Researcher: How does an antibody grip a site where helices and a loop mix acidic, basic and greasy side chains? The target is a ComEA family DNA-binding protein from Motilimonas.

Target sequence: MKLRTFIAASLFAVTSMSQVALAADTATDTGATQEITAVSQQVININTATEGELTKIKGVGEKKSKAIIAYRKEIGQFKNVDQLLEVDGIGQSILDNNKDLLAVK

Starting antibody Fv: VH: QVQLVQSGAEVKKPGSSVKVSCKTSGGSFDLYAINWVRQAPGQGPEWMGRVAPIDGSTNYAQKFQGRITITADKSTSTAYMELSSLTSEDTAIYYCARSVLFVKSRAFHYWGQGTLVTVSS VL: QSVLTQPPSASGTPGQRVTISCSGSSSNIGSGYVNWYQHLPGTAPKLLMSSNNIRASGVPARFSGSKSGTSASLAISGLRSEDEADYYCASADSSLSEVVFGGGTKLTVL

Here is the predicted structure of the unmutated complex.
Amino acid sequence: MKLRTFIAASLFAVTSMSQVALAADTATDTGATQEITAVSQQVININTATEGELTKIKGVGEKKSKAIIAYRKEIGQFKNVDQLLEVDGIGQSILDNNKDLLAVK
Amino acid sequence: QVQLVQSGAEVKKPGSSVKVSCKTSGGSFDLYAINWVRQAPGQGPEWMGRVAPIDGSTNYAQKFQGRITITADKSTSTAYMELSSLTSEDTAIYYCARSVLFVKSRAFHYWGQGTLVTVSS
Amino acid sequence: QSVLTQPPSASGTPGQRVTISCSGSSSNIGSGYVNWYQHLPGTAPKLLMSSNNIRASGVPARFSGSKSGTSASLAISGLRSEDEADYYCASADSSLSEVVFGGGTKLTVL
Repeated sequence: MKLRTFIAASLFAVTSMSQVALAADTATDTGATQEITAVSQQVININTATEGELTKIKGVGEKKSKAIIAYRKEIGQFKNVDQLLEVDGIGQSILDNNKDLLAVK
Repeated sequence: QVQLVQSGAEVKKPGSSVKVSCKTSGGSFDLYAINWVRQAPGQGPEWMGRVAPIDGSTNYAQKFQGRITITADKSTSTAYMELSSLTSEDTAIYYCARSVLFVKSRAFHYWGQGTLVTVSS
Repeated sequence: QSVLTQPPSASGTPGQRVTISCSGSSSNIGSGYVNWYQHLPGTAPKLLMSSNNIRASGVPARFSGSKSGTSASLAISGLRSEDEADYYCASADSSLSEVVFGGGTKLTVL
């Protein structure tokens, strides 16, 4: 997942190499560069994501992103991704279409 | 820390009005709804209405429609509830409570300390 | 008359499990979420459970909630003397514009 505080994002530079091999390249030898970008479908941690990062969720725009942030602050943190269903306009289809993208950790 | 601080207790005569204030601190005022709930002696809580400070929109319980006005002042982070045509049945503790706008549960995570309104008859 | 129906009282002994019911209709509990509040005399109500079964921050895991059809339930396991309080259920109505409460349950710890 993409973590999105400036500090967390800048420090994440492939330290997530526990997923290891995570960059991409283009030439006839694409292994190394694709590793860097291949895990690029970064998972969004809804407990740390910025408003801007939350708008990358398909079906979630600026209004819903602000609602998610406000709800997160009110409850402290999400315990699971399904809690997004409590936000007006976020239904099961949005959650299903984005489940591989979303996490709470 | 989020706090909701209400104005002090009031004693009112039948037929008059009361206006209770609720000042919030800690966080953005306009991302939340300010709700008003009262509880009369020996009874359960009763939701009266709410205001969304972002645009001033309100919802009132049908029972209070026509007697209640709820407003918000974003510049002071304060909501107000005014109840008119008071009777002894309006004697209660009046609470303000915050909910997150656009969240389906309508749960009240933070409450004011309560304001006792006594209507003497 | 409260819109949601709760038993007026409940009791249990320390260490036991107690369950408090909340009965509504299709126009509130059946179509929406149930929240639970604890109310100690002289204080403001405190949120225990939101959205049927989500414990509020700082609420011990021995509190749990559930909803089935038009009814909801709050369960308290490992009952303690400090749990003696009034408990209220609440729900938004089907329009999501109003909130309704139960009449409350006074819990006594024997």

Modeller: It has to accommodate the charges while fitting the surface between them. All structures and outcomes here are computed predictions, not assay results. Numbering is sequential along each chain. Antibody residues are marked heavy or light, and the rest belong to the target. Each design is compared with the reference, the best so far.

Researcher: Light I54, in CDR-L2, only grazes Q83. How is binding affected by light I54R?

Modeller: Positively, in the prediction, and this becomes the reference. The arginine packs against Q83 and forms a salt bridge with E86. Its length and positive charge probably let it use an acid that isoleucine cannot.

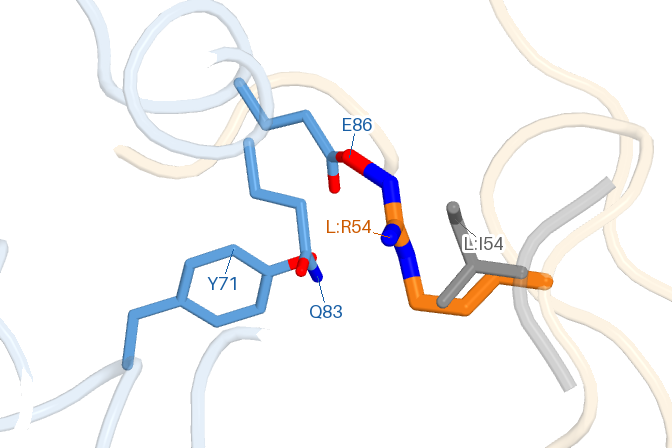
Light I54R near Y71, Q83 and E86, with the old side chain gray, the new one orange and target residues blue. Each close-up shows one of several predicted models, with close polar atoms joined by dashes; a bond that most other predictions lack is treated as absent in the text.

Researcher: In CDR-H3, heavy V103 rests on Y71 and heavy H109 on E74. Light Y33, in CDR-L1, lies against E86. Are heavy V103H, heavy H109Y and light Y33K together bad news?

Modeller: Yes, predicted binding falls. Heavy H103 touches Y71 and E86, and heavy Y109 stays on E74. Light K33 pairs with E86, but light R54 loses its salt bridge there. The two cations may compete, though no replacement is isolated.

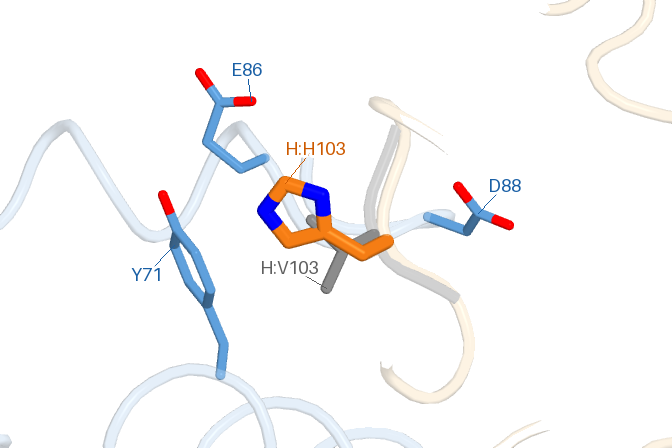
Heavy V103H with Y71, E86 and D88.

Researcher: Heavy V100 sits on A70, Y71 and E74. Heavy F102 packs against K63, A67 and D88, with a backbone hydrogen bond to D88. Do heavy V100P, heavy F102G and light R54I, which reverts the arginine at E86, strengthen or weaken binding?

Modeller: Neither; predicted binding stays about the same, and the reference stands. Proline keeps valine's contacts, glycine keeps only the backbone bond, and the salt bridge disappears. Since the arginine helps alone, the heavy replacements may be offsetting its loss.

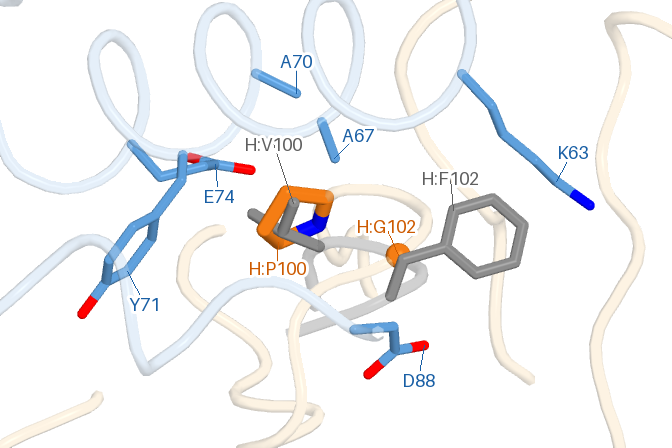
Heavy F102G and heavy V100P with K63, A67, A70, Y71, E74 and D88.

Researcher: Heavy K104 hydrogen-bonds to the backbone of L85, E86 and I90, and lies along E86, V87 and D88. Tell me what heavy K104R does to affinity.

Modeller: It leaves predicted affinity about unchanged. Arginine keeps the backbone bond to E86 but loses those to L85 and I90. Retaining a positive charge beside this acidic loop may be enough.

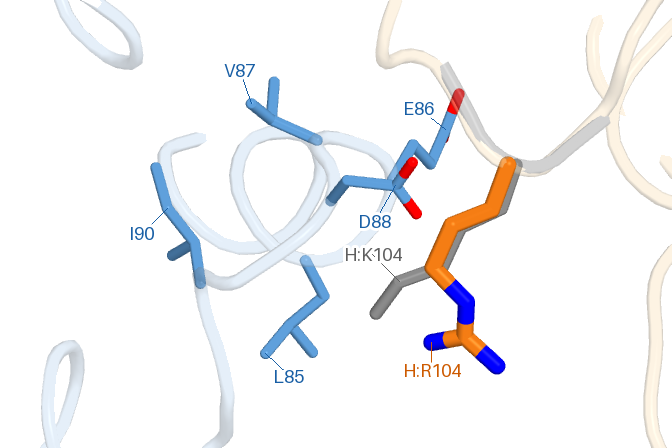
Heavy K104R with L85, E86, V87, D88 and I90.

Researcher: Heavy L31, in CDR-H1, touches A70, and light S51 hydrogen-bonds to E86. What happens with heavy L31F and light S51T, plus heavy K104R at the loop?

Modeller: Binding probably deteriorates in the model. Heavy F31 shifts to K66, and light T51 touches E86 without the hydrogen bond. Heavy R104 now bonds to the backbone of L85, V87 and I90 and pairs with D88. It is neutral alone, so suspicion falls on the other replacements or the combination.

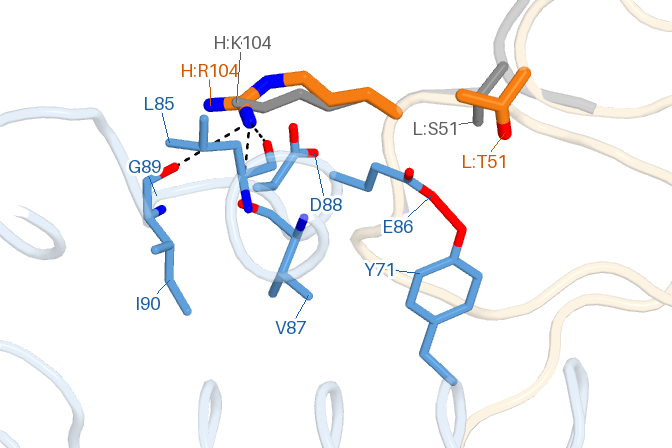
Heavy K104R and light S51T with L85, E86, V87, D88 and I90.

Researcher: Heavy Y110 packs against E74. Rank heavy Y110W against the reference: which binds more strongly?

Modeller: Neither; they look equivalent in the prediction. Tryptophan only brushes E74, suggesting that this packing contributes little.

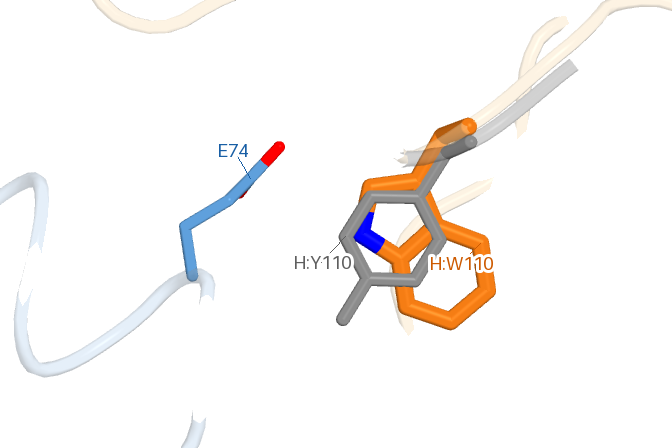
Heavy Y110W beside E74.

Researcher: Light R54 contacts Q83 and pairs with E86. How is binding affected by light R54T?

Modeller: Negatively, as modelled. Threonine scarcely reaches Q83 and makes no salt bridge. Like isoleucine, it is short and uncharged, so polarity alone seems insufficient.

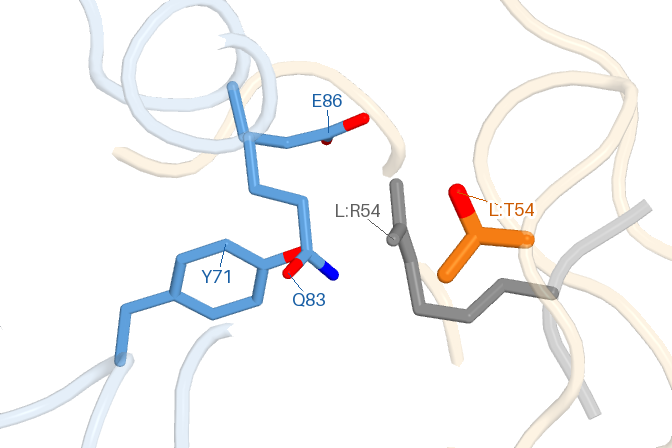
Light R54T with Y71, Q83 and E86.

Researcher: Is heavy L31E, replacing the leucine on A70, bad news?

Modeller: No, it is predicted to be neither good nor bad. Glutamate skims K66 and A70 without forming a salt bridge. The leucine's contact is probably peripheral.

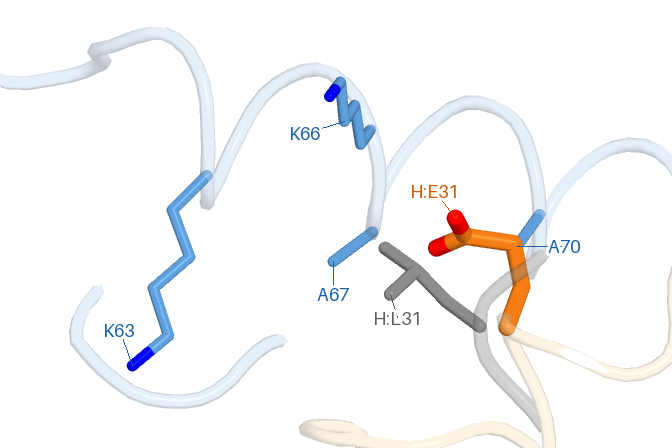
Heavy L31E with K63, K66, A67 and A70.

Researcher: Back to the lysine bonded to the loop backbone. Does heavy K104H strengthen or weaken binding?

Modeller: It is predicted to weaken it. Histidine keeps the E86 backbone bond and loses those to L85 and I90. Arginine alone loses them too without penalty, so the likelier cause is that histidine is shorter and mostly uncharged.

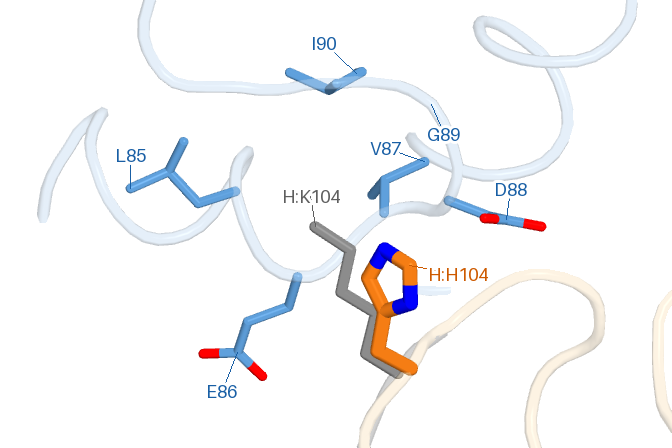
Heavy K104H with L85, E86, V87, D88 and I90.

Researcher: Heavy F102 still lies against K63, A67 and D88. Tell me what heavy F102G alone does to affinity.

Modeller: It raises predicted affinity, giving a new reference. The ring's packing goes, but the backbone bond to D88 stays. Heavy Y32 gains contact with A70, and light R54 hydrogen-bonds to Y71. Less bulk or a more flexible backbone may let the antibody settle better.

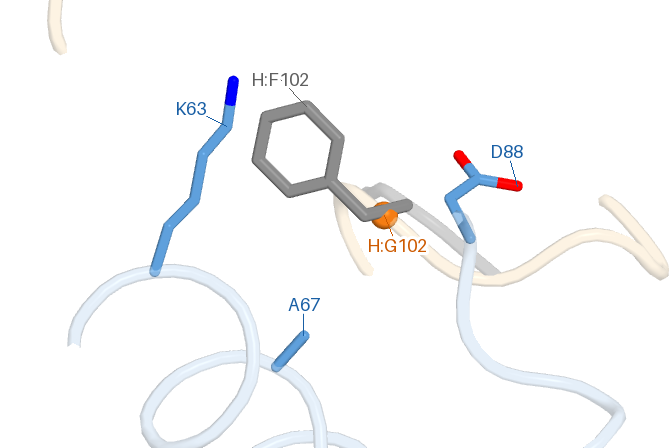
Heavy F102G with K63, A67 and D88.

Researcher: What happens when this reference carries heavy V100P, at the valine on A70, Y71 and E74?

Modeller: Predicted binding stays about level, so valine remains. Proline, also compact and nonpolar, covers the same patch. Heavy G26 gains a backbone hydrogen bond to K73, while light R54 loses its bond to Y71.

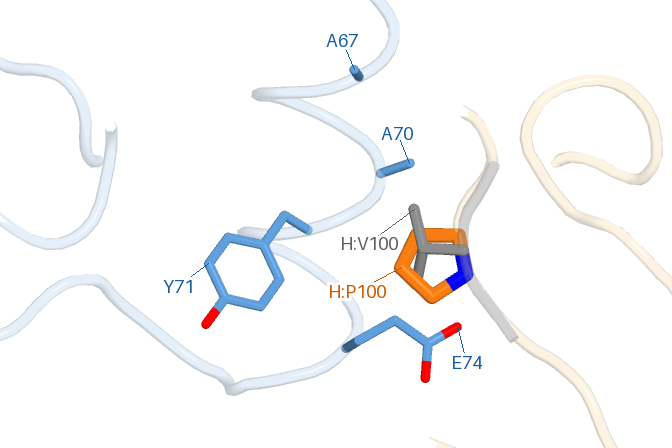
Heavy V100P with A67, A70, Y71 and E74.

Researcher: Heavy R98 forms a salt bridge with E74, heavy Y110 packs on that same acid, and light Y33 on E86. Rank heavy R98K, heavy Y110F and light Y33S together against the reference.

Modeller: The reference is predicted to bind far more strongly. Heavy K98 and light S33 make no lasting contact, and heavy F110 hardly meets E74. Light R54 also loses its bonds to E86 and Y71. Losing salt bridges at both acids is a plausible cause, but the blame cannot be divided.

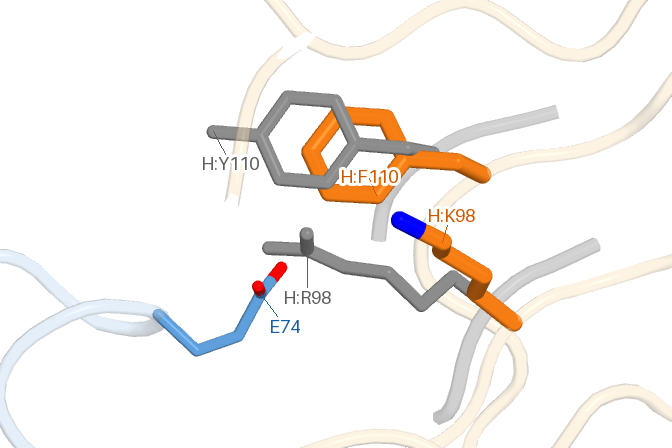
Heavy Y110F and heavy R98K beside E74.

Researcher: How is binding affected by light Y33D alone, replacing the ring against E86?

Modeller: Negatively, by prediction. Aspartate puts a negative charge close to E86, and heavy K104 loses its packing on V87 and D88 and its bond to I90. Repulsion and loss of the ring may both contribute.

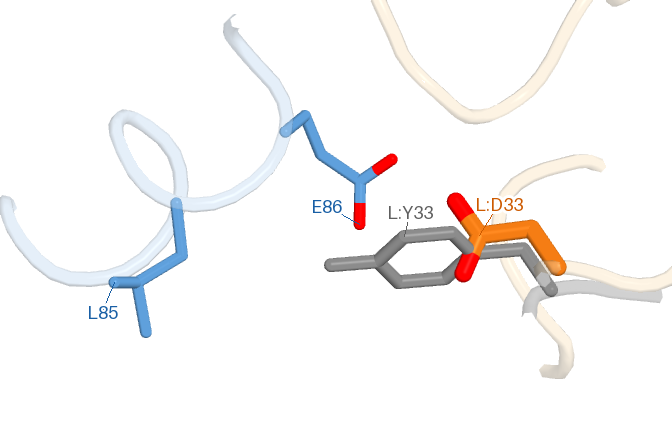
Light Y33D with L85 and E86.

Researcher: Is light Y33E, a longer acid in place of that tyrosine, bad news?

Modeller: Yes, it is predicted to be. Glutamate also lies near E86, and heavy K104 shifts in the same way. Extra length apparently does not relieve the mismatch.

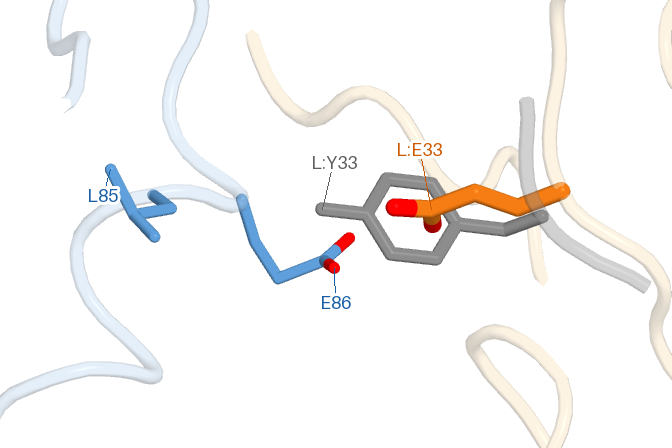
Light Y33E with L85 and E86.

Researcher: Heavy Y32 touches A70, heavy G102 bonds to the D88 backbone, and light Y33 meets E86. Do heavy Y32P, heavy G102V and light Y33I strengthen or weaken binding?

Modeller: They are predicted to weaken it greatly. The complex has no reliable modelled arrangement, so contacts cannot explain the result. Proline and branched side chains might distort the loops, but that is conjecture.

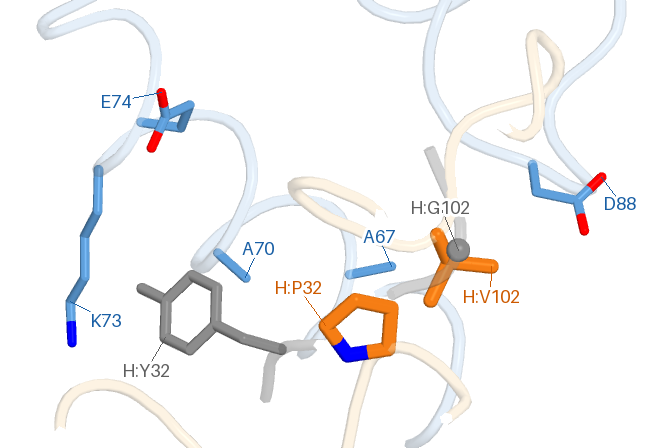
Heavy G102V and heavy Y32P with A67, A70, K73, E74 and D88.

Researcher: Heavy I54, in CDR-H2, has no stable target contact. Heavy V100 covers A70, Y71 and E74, and heavy H109 touches E74. Tell me what heavy I54N, heavy V100P and heavy H109Y do to affinity.

Modeller: They raise predicted affinity, and all are kept. Heavy N54 stays off the target, heavy P100 holds the same patch, and heavy Y109 spans E74 and I75. Heavy Y32 gains a hydrogen bond to the A70 backbone, while light R54 loses its bond to Y71. Tyrosine's broader reach may help, but no single replacement can be credited, and proline alone is neutral.

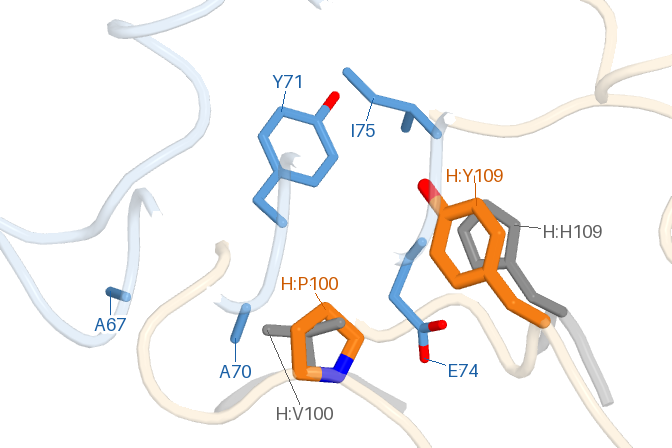
Heavy V100P and heavy H109Y with A67, A70, Y71, E74 and I75.

Researcher: Which design comes out best overall?

Modeller: That one, combining light I54R with heavy I54N, V100P, F102G and H109Y. Its interface is modelled with confidence, and it is predicted to bind far better than the start.

Final sequence: VH: QVQLVQSGAEVKKPGSSVKVSCKTSGGSFDLYAINWVRQAPGQGPEWMGRVAPNDGSTNYAQKFQGRITITADKSTSTAYMELSSLTSEDTAIYYCARSPLGVKSRAFYYWGQGTLVTVSS VL: QSVLTQPPSASGTPGQRVTISCSGSSSNIGSGYVNWYQHLPGTAPKLLMSSNNRRASGVPARFSGSKSGTSASLAISGLRSEDEADYYCASADSSLSEVVFGGGTKLTVL

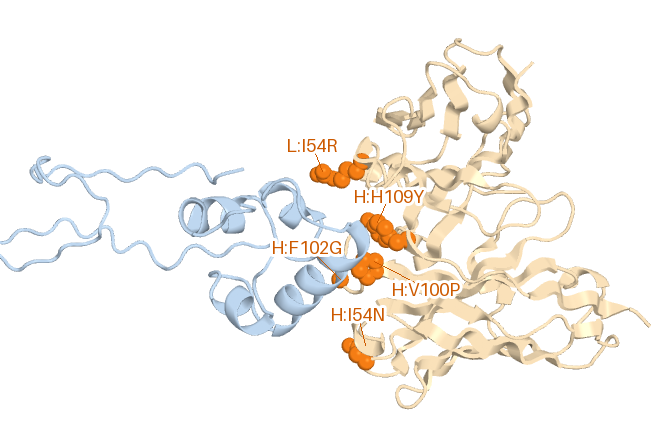
The final complex, with the target pale blue, the antibody pale orange and side chains that differ from the start as orange spheres.

Researcher: What does this target want from a binder?

Modeller: The predictions favor long, positive side chains facing its acids: arginine at light 54 for E86, and lysine or arginine at heavy 104 along the E86 to D88 stretch. Heavy R98 on E74 and light S51 on E86 look worth keeping, though neither is changed alone.

They also favor glycine at heavy 102, bonded to the D88 backbone, and compact valine or proline at heavy 100 against A70, Y71 and E74. Tyrosines at heavy 32 and heavy 109 line that helix in the best design, while heavy 31 and heavy 110 tolerate some change.

They disfavor short, neutral residues at light 54, histidine at heavy 104, and acids at light 33 beside E86. Every design that gives up light Y33 is predicted to bind worse, so tyrosine is the safer choice there.